The target was the bacterial ribonuclease VapC.

Target sequence: MGVATGLRGFRTGALHQPPAANTRESGAVKPLYLLDTGWIVRHLRGVQAYTETLLKIGAPQLALSILSLAELYEGVYRARDPAAAERAVMTFVSDKTILPITEPITRLFGQERARLRQQNQLIGDIDLLIAATCLAHELILLTTNPRHFERVEGLQIISAPW

Starting binder sequence: MKSLKELLKEIEKVIEKDKNKDALRILLMALRFAVIKRKDKLEEVYKFAVDYIKKADVKDKDKLIKLFEEIKKLKQ

Modelled complex:
Amino acid sequence: MGVATGLRGFRTGALHQPPAANTRESGAVKPLYLLDTGWIVRHLRGVQAYTETLLKIGAPQLALSILSLAELYEGVYRARDPAAAERAVMTFVSDKTILPITEPITRLFGQERARLRQQNQLIGDIDLLIAATCLAHELILLTTNPRHFERVEGLQIISAPW
Amino acid sequence: MKSLKELLKEIEKVIEKDKNKDALRILLMALRFAVIKRKDKLEEVYKFAVDYIKKADVKDKDKLIKLFEEIKKLKQ
Repeated sequence: MGVATGLRGFRTGALHQPPAANTRESGAVKPLYLLDTGWIVRHLRGVQAYTETLLKIGAPQLALSILSLAELYEGVYRARDPAAAERAVMTFVSDKTILPITEPITRLFGQERARLRQQNQLIGDIDLLIAATCLAHELILLTTNPRHFERVEGLQIISAPW
Repeated sequence: MKSLKELLKEIEKVIEKDKNKDALRILLMALRFAVIKRKDKLEEVYKFAVDYIKKADVKDKDKLIKLFEEIKKLKQ
């Protein structure tokens, strides 16, 4: 629970099912940035600075983890108008790369979790899997809550809009 | 010839007192990342950073652009 799990909402896996392994086997993917759920939520709530940053970057350079979709769908089903919330989420993700959890990501997760456990610095499992996704695909993480992610070795983080 | 580490230190000294320092640090961080890990993105990231510096109310624009260019040209 020490992770900022207040990021929520998830679109179902029916998002036109990304190609098997949305990444090439080499690990190099077209996007440069991976969004965490909090950035997406701020955009959907109309916080202009976060929206403007996404527009500057451009949809082809943006990815998100399938786990962020899971968090977004929690928010959808808790929304006052779930149908409208789902449409907003589906529209947002329709032009962005959605990355699955792959076996290399699970290895990175296990290695880093063991290291953090030894240091008594564990972070939440969803955040750690998101971080491992960034490491596996060599992505920059865009997050609204950098504190726990800063514990992950090798992770490049941007935590404020520009 | 300056190293990446030396260039990063020099740029940070220029940036730290600029009102746009947060944005400039983000752009610098993205450029560093591209040089080290994503050379396929290097030119795009460089051009984006230079466009920001030219359009924003940034002090020492020419110096920052030159230093960013030196990072792009590093032989890795």

All structures were computed rather than measured, as was each verdict on whether a substitution strengthened, weakened or preserved binding.

## Design 1: position 22

D to E at position 22, in the binder's second helix, was predicted to tighten binding. Neither side chain made a lasting contact with the target, so the contacts did not explain the gain. E22 entered the baseline.

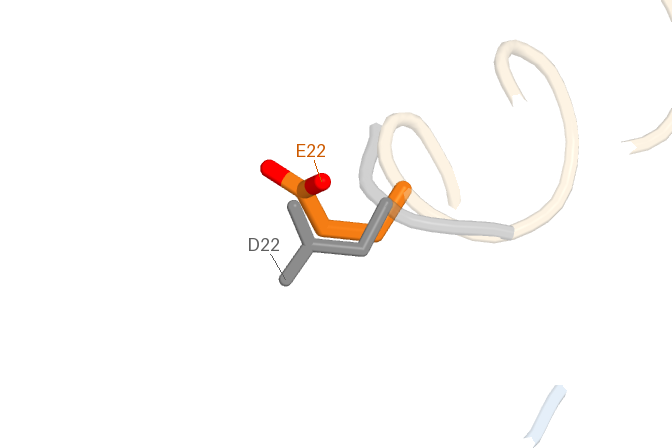
D to E at position 22, with the old side chain gray and the new one orange; target residues, blue in other close-ups, are too distant to appear. Only one of the repeated predictions is pictured each time, with dashes for its possible hydrogen bonds; the text counts only contacts that most of the models share.

## Design 2: position 33

F to Y at position 33, in helix 2, was expected to hurt badly and was dropped. F33 had rested against target L32, E138, L139, I140 and Q156, whereas the variant could not be placed reliably. Tyrosine adds only a hydroxyl, which suggested that this partly hydrophobic site lacked room or a hydrogen-bond partner for it.

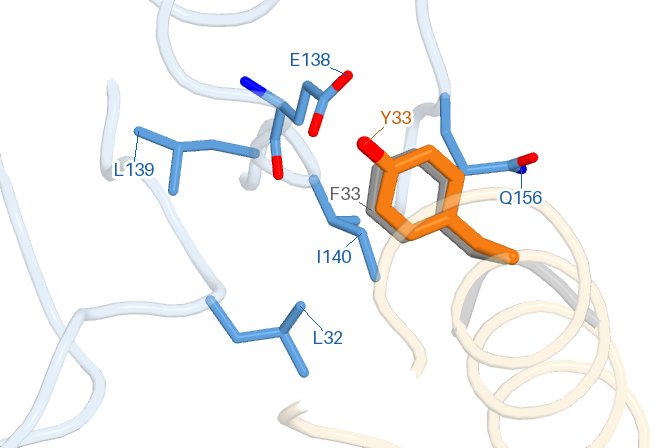
F to Y at position 33, overlaid on the baseline pose, with target L32, E138, L139, I140 and Q156.

## Design 3: position 55

With K to R at position 55, in helix 3, the design ranked lower. Both residues are positively charged and neither engaged the target steadily, leaving the loss unexplained. K55 stayed.

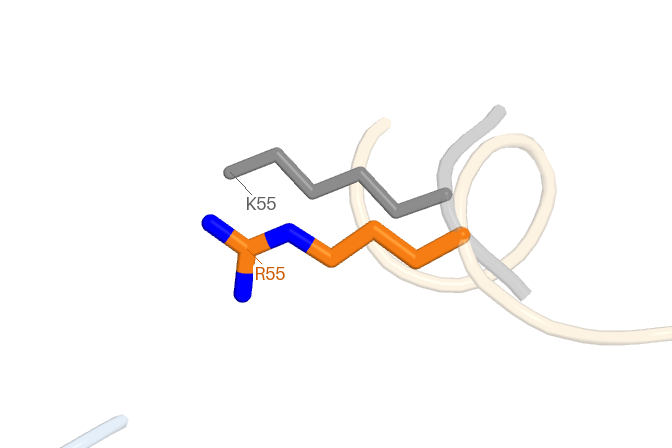
K to R at position 55, with no target residue near enough to draw.

## Design 4: position 33

F to V at position 33 made the modelled interaction much weaker. No dependable binding arrangement emerged. Valine is hydrophobic but short and branched, and probably could not fill the space the ring had occupied among target L32, L139 and I140. F33 was retained.

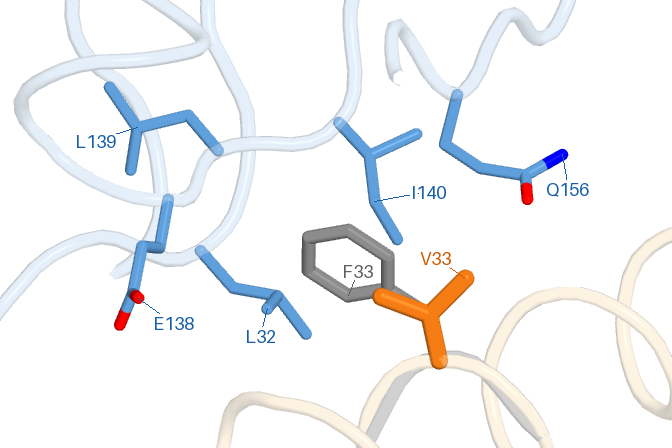
F to V at position 33, overlaid on the baseline pose, with target L32, E138, L139, I140 and Q156.

## Design 5: position 45

V to F at position 45, in helix 3, ranked far lower and was discarded. V45 had only grazed target L32, and with phenylalanine the binder's placement became uncertain. The larger ring may have crowded either the interface or the binder's own helices.

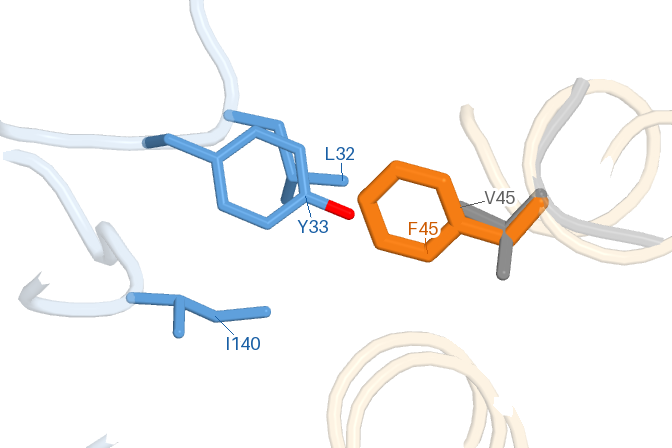
V to F at position 45, overlaid on the baseline pose, with target L32, Y33 and I140.

## Design 6: position 41

The design with K to E at position 41, in helix 3, was predicted to bind far more weakly. K41 had hydrogen-bonded to target Q61 and the backbone of target K30, while lying against K30 and L32. The variant gave no trustworthy complex. Glutamate is shorter, oppositely charged and unable to donate hydrogen bonds as lysine does, any of which could have mattered. K41 stayed.

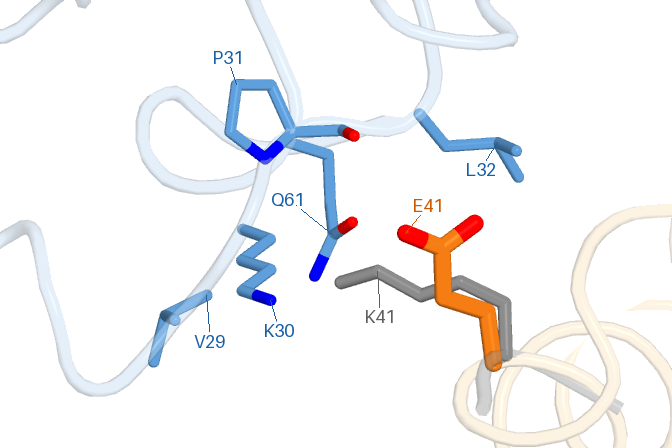
K to E at position 41, overlaid on the baseline pose, with target residues including K30, L32 and Q61.

## Design 7: position 33

F to L at position 33 was expected to give a much weaker binder and was not kept. The binder again had no reliable position on the target. Leucine preserves much of phenylalanine's hydrophobic character, so the site around target L32 and I140 seemed to need the size or flat shape of the ring as well.

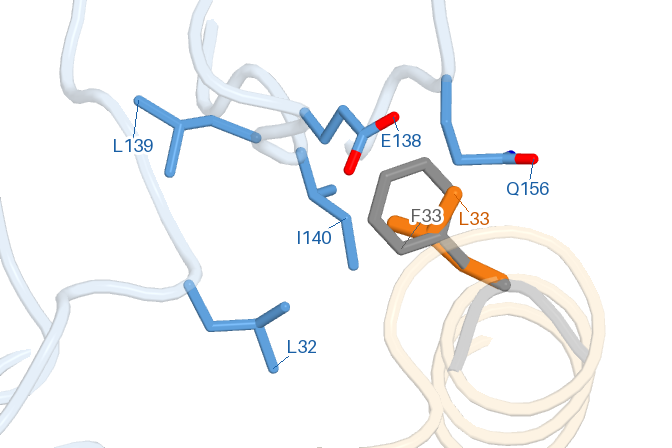
F to L at position 33, overlaid on the baseline pose, with target L32, E138, L139, I140 and Q156.

## Design 8: position 38

R to K at position 38, in the loop between helices 2 and 3, sharply weakened the modelled interaction. R38 had hydrogen-bonded to the backbone of target P31 and E138 and leaned on L32 and E138. With lysine, the complex was uncertain. Positive charge alone was apparently insufficient: arginine's broad guanidinium group can bridge separate backbone segments in a way that a single amine may not. R38 remained.

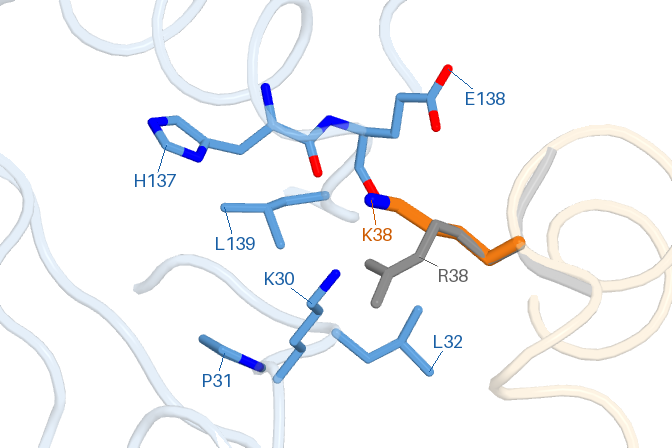
R to K at position 38, overlaid on the baseline pose, with target residues including P31, L32 and E138.

## Design 9: position 33

F to R at position 33 ranked far below the baseline and was set aside. No convincing arrangement replaced the one built around the ring. Burying a flexible, charged side chain beside target L32, L139 and I140 was probably costly.

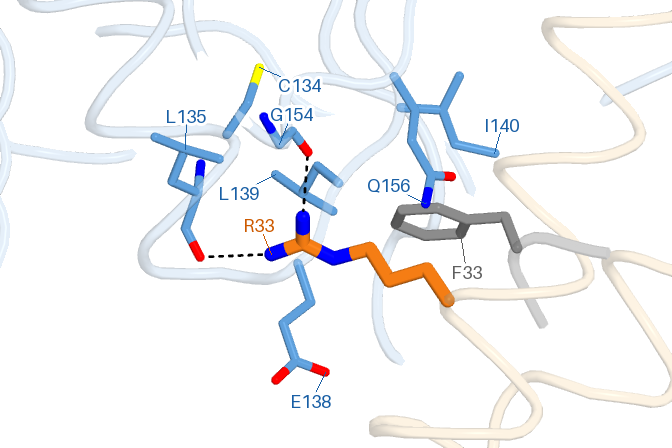
F to R at position 33, with target residues including E138, L139, I140 and Q156.

## Design 10: position 40

D to M at position 40, early in helix 3, was expected to hurt severely. D40 had merely brushed target K30, yet the variant could not be positioned with confidence. So light a contact did not account for the loss, though aspartate may have stabilized the start of the helix or attracted that lysine. D40 was kept.

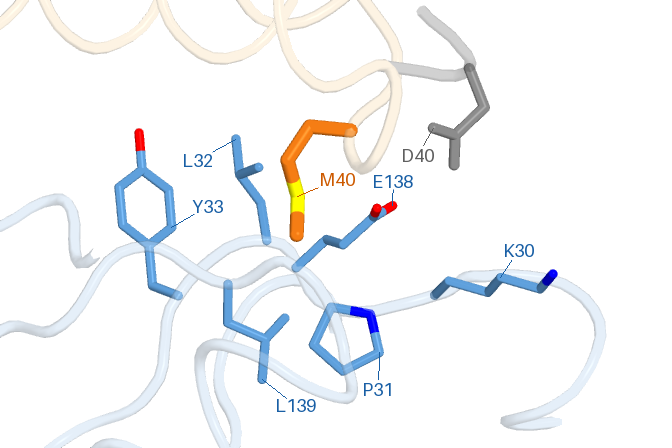
D to M at position 40, overlaid on the baseline pose, with target residues including K30, P31 and L32.

## Design 11: position 36

I to S at position 36, late in helix 2, strengthened the modelled interaction. Neither residue held a contact with the target, and elsewhere binder F48 lost its packing against target W162. The contacts offered no clear reason why a small polar residue did better than a hydrophobic one. S36 joined E22 in the baseline.

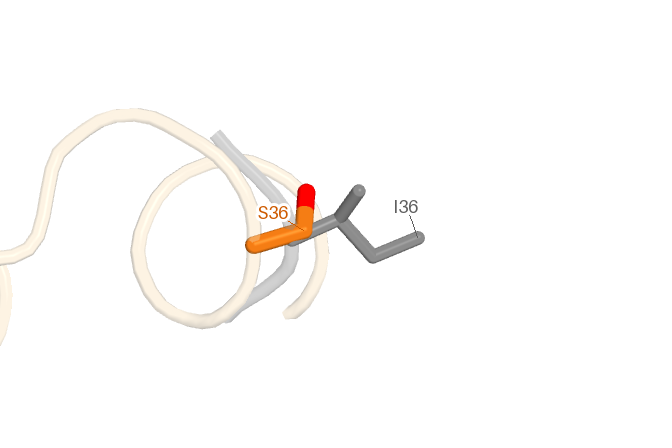
I to S at position 36, with no target residue near enough to draw.

## Design 12: position 48

With F to E at position 48, in helix 3, the design was predicted to bind more tightly. F48 had lain against target K56, while E48 only skimmed target Y33 and I57. Binder K41 picked up packing against target L32, and binder A23 lost its contact with target W162. Glutamate may have suited the positive charge of K56, although no salt bridge appeared, or removing the ring may have let the binder settle differently. E48 was carried forward.

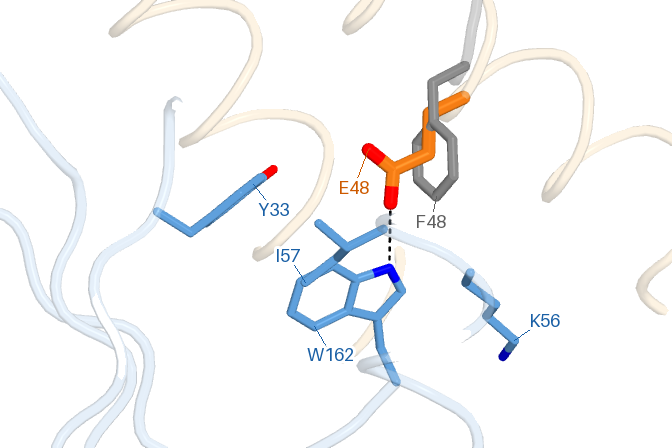
F to E at position 48, with target Y33, K56, I57 and W162.

## Design 13: position 52

Y to W at position 52, in helix 3, left predicted binding about the same. Y52 had made glancing contact with target K56, and W52 instead rested on target W162. The new aromatic contact brought no evident net benefit, so Y52 stayed.

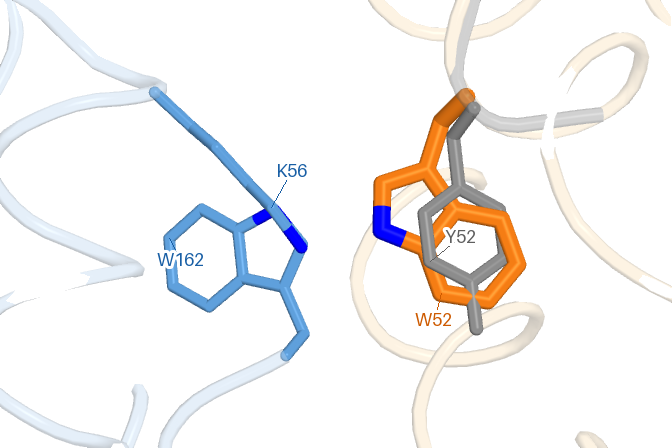
Y to W at position 52, with target K56 and W162.

## Design 14: position 26

I to F at position 26, in helix 2, ranked roughly level with the baseline. I26 had sat against target I158 and W162. F26 kept I158 and reached S159 and A160, while binder Y52 took up contact with W162. This looked like an even trade of hydrophobic packing, and I26 was retained.

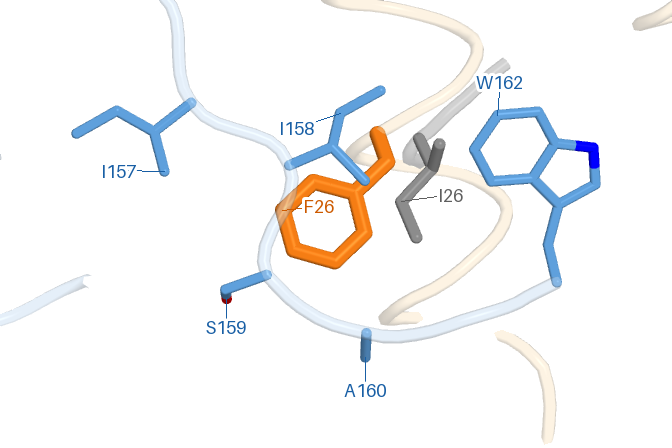
I to F at position 26, with target I157, I158, S159, A160 and W162.

## Design 15: position 48

E to D at position 48 was expected to make little difference. The shorter side chain lost the faint contacts with target Y33 and I57, and binder Y52 came to lie against target W162. Those faint contacts thus seemed less important than having a negative charge or lacking the ring. E48 remained.

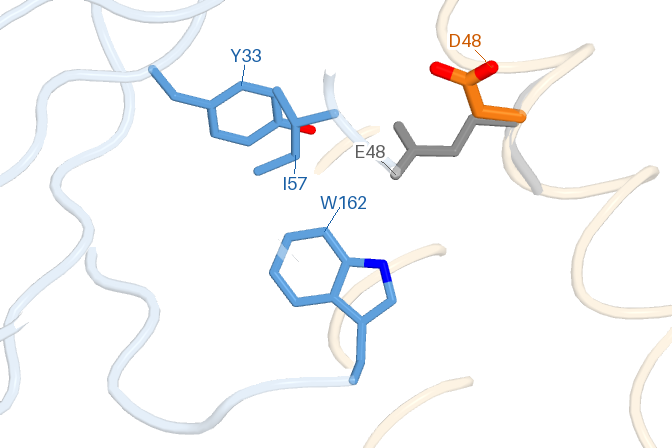
E to D at position 48, with target Y33, I57 and W162.

## Design 16: position 44

After E to D at position 44, in helix 3, the modelled interaction was essentially unchanged. Both carboxylates hydrogen-bonded to target Q61, suggesting that either length could serve. Binder A23 also regained contact with target W162. The baseline kept E44.

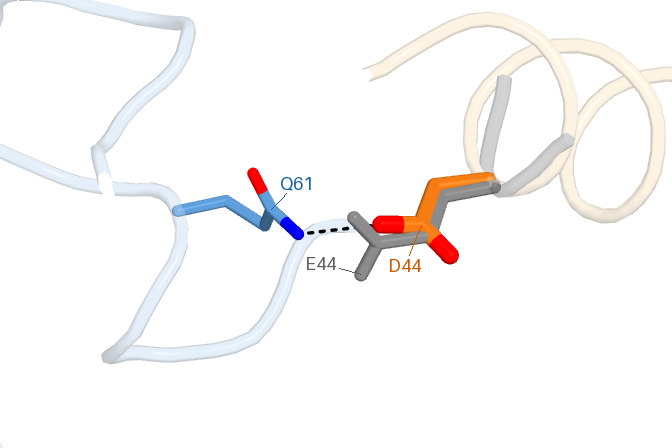
E to D at position 44, with target Q61.

## Final design

The best overall was design 12, which ranked far higher than the start and had a confidently predicted interface. It carried D to E at position 22, I to S at position 36 and F to E at position 48.

Final binder sequence: MKSLKELLKEIEKVIEKDKNKEALRILLMALRFAVSKRKDKLEEVYKEAVDYIKKADVKDKDKLIKLFEEIKKLKQ

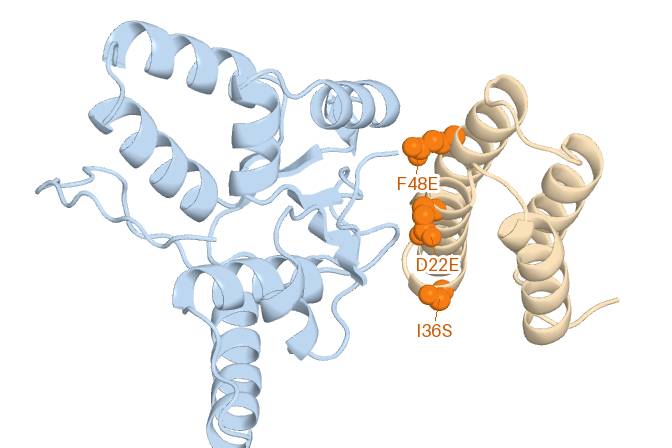
The final complex, with the target pale blue, the binder pale orange and the substituted side chains E22, S36 and E48 as orange spheres.

## What the target wanted

The predictions favored three binder residues in particular: phenylalanine at 33, against target L32, E138, L139, I140 and Q156; arginine at 38, hydrogen-bonded in the final complex to the backbone of target V29, P31 and E138; and lysine at 41, linking the target K30 backbone with Q61.

Hydrophobic side chains extended this interface. Binder I26 covered target I158 and W162, and phenylalanine ranked about as well there. Binder L27 met target W162, and binder M29 met target I140, Q156 and I158, though neither was varied. Either acidic residue served at binder position 44, opposite target Q61, and an acid was preferred to phenylalanine at 48. Away from direct contact, the predictions favored E22, S36 and K55 over the alternatives tried, for unclear reasons.

The changes to avoid, by these predictions, were a smaller, hydroxylated or positively charged residue at 33, lysine at 38, a charge reversal at 41, methionine at 40 and a bulky ring at 45.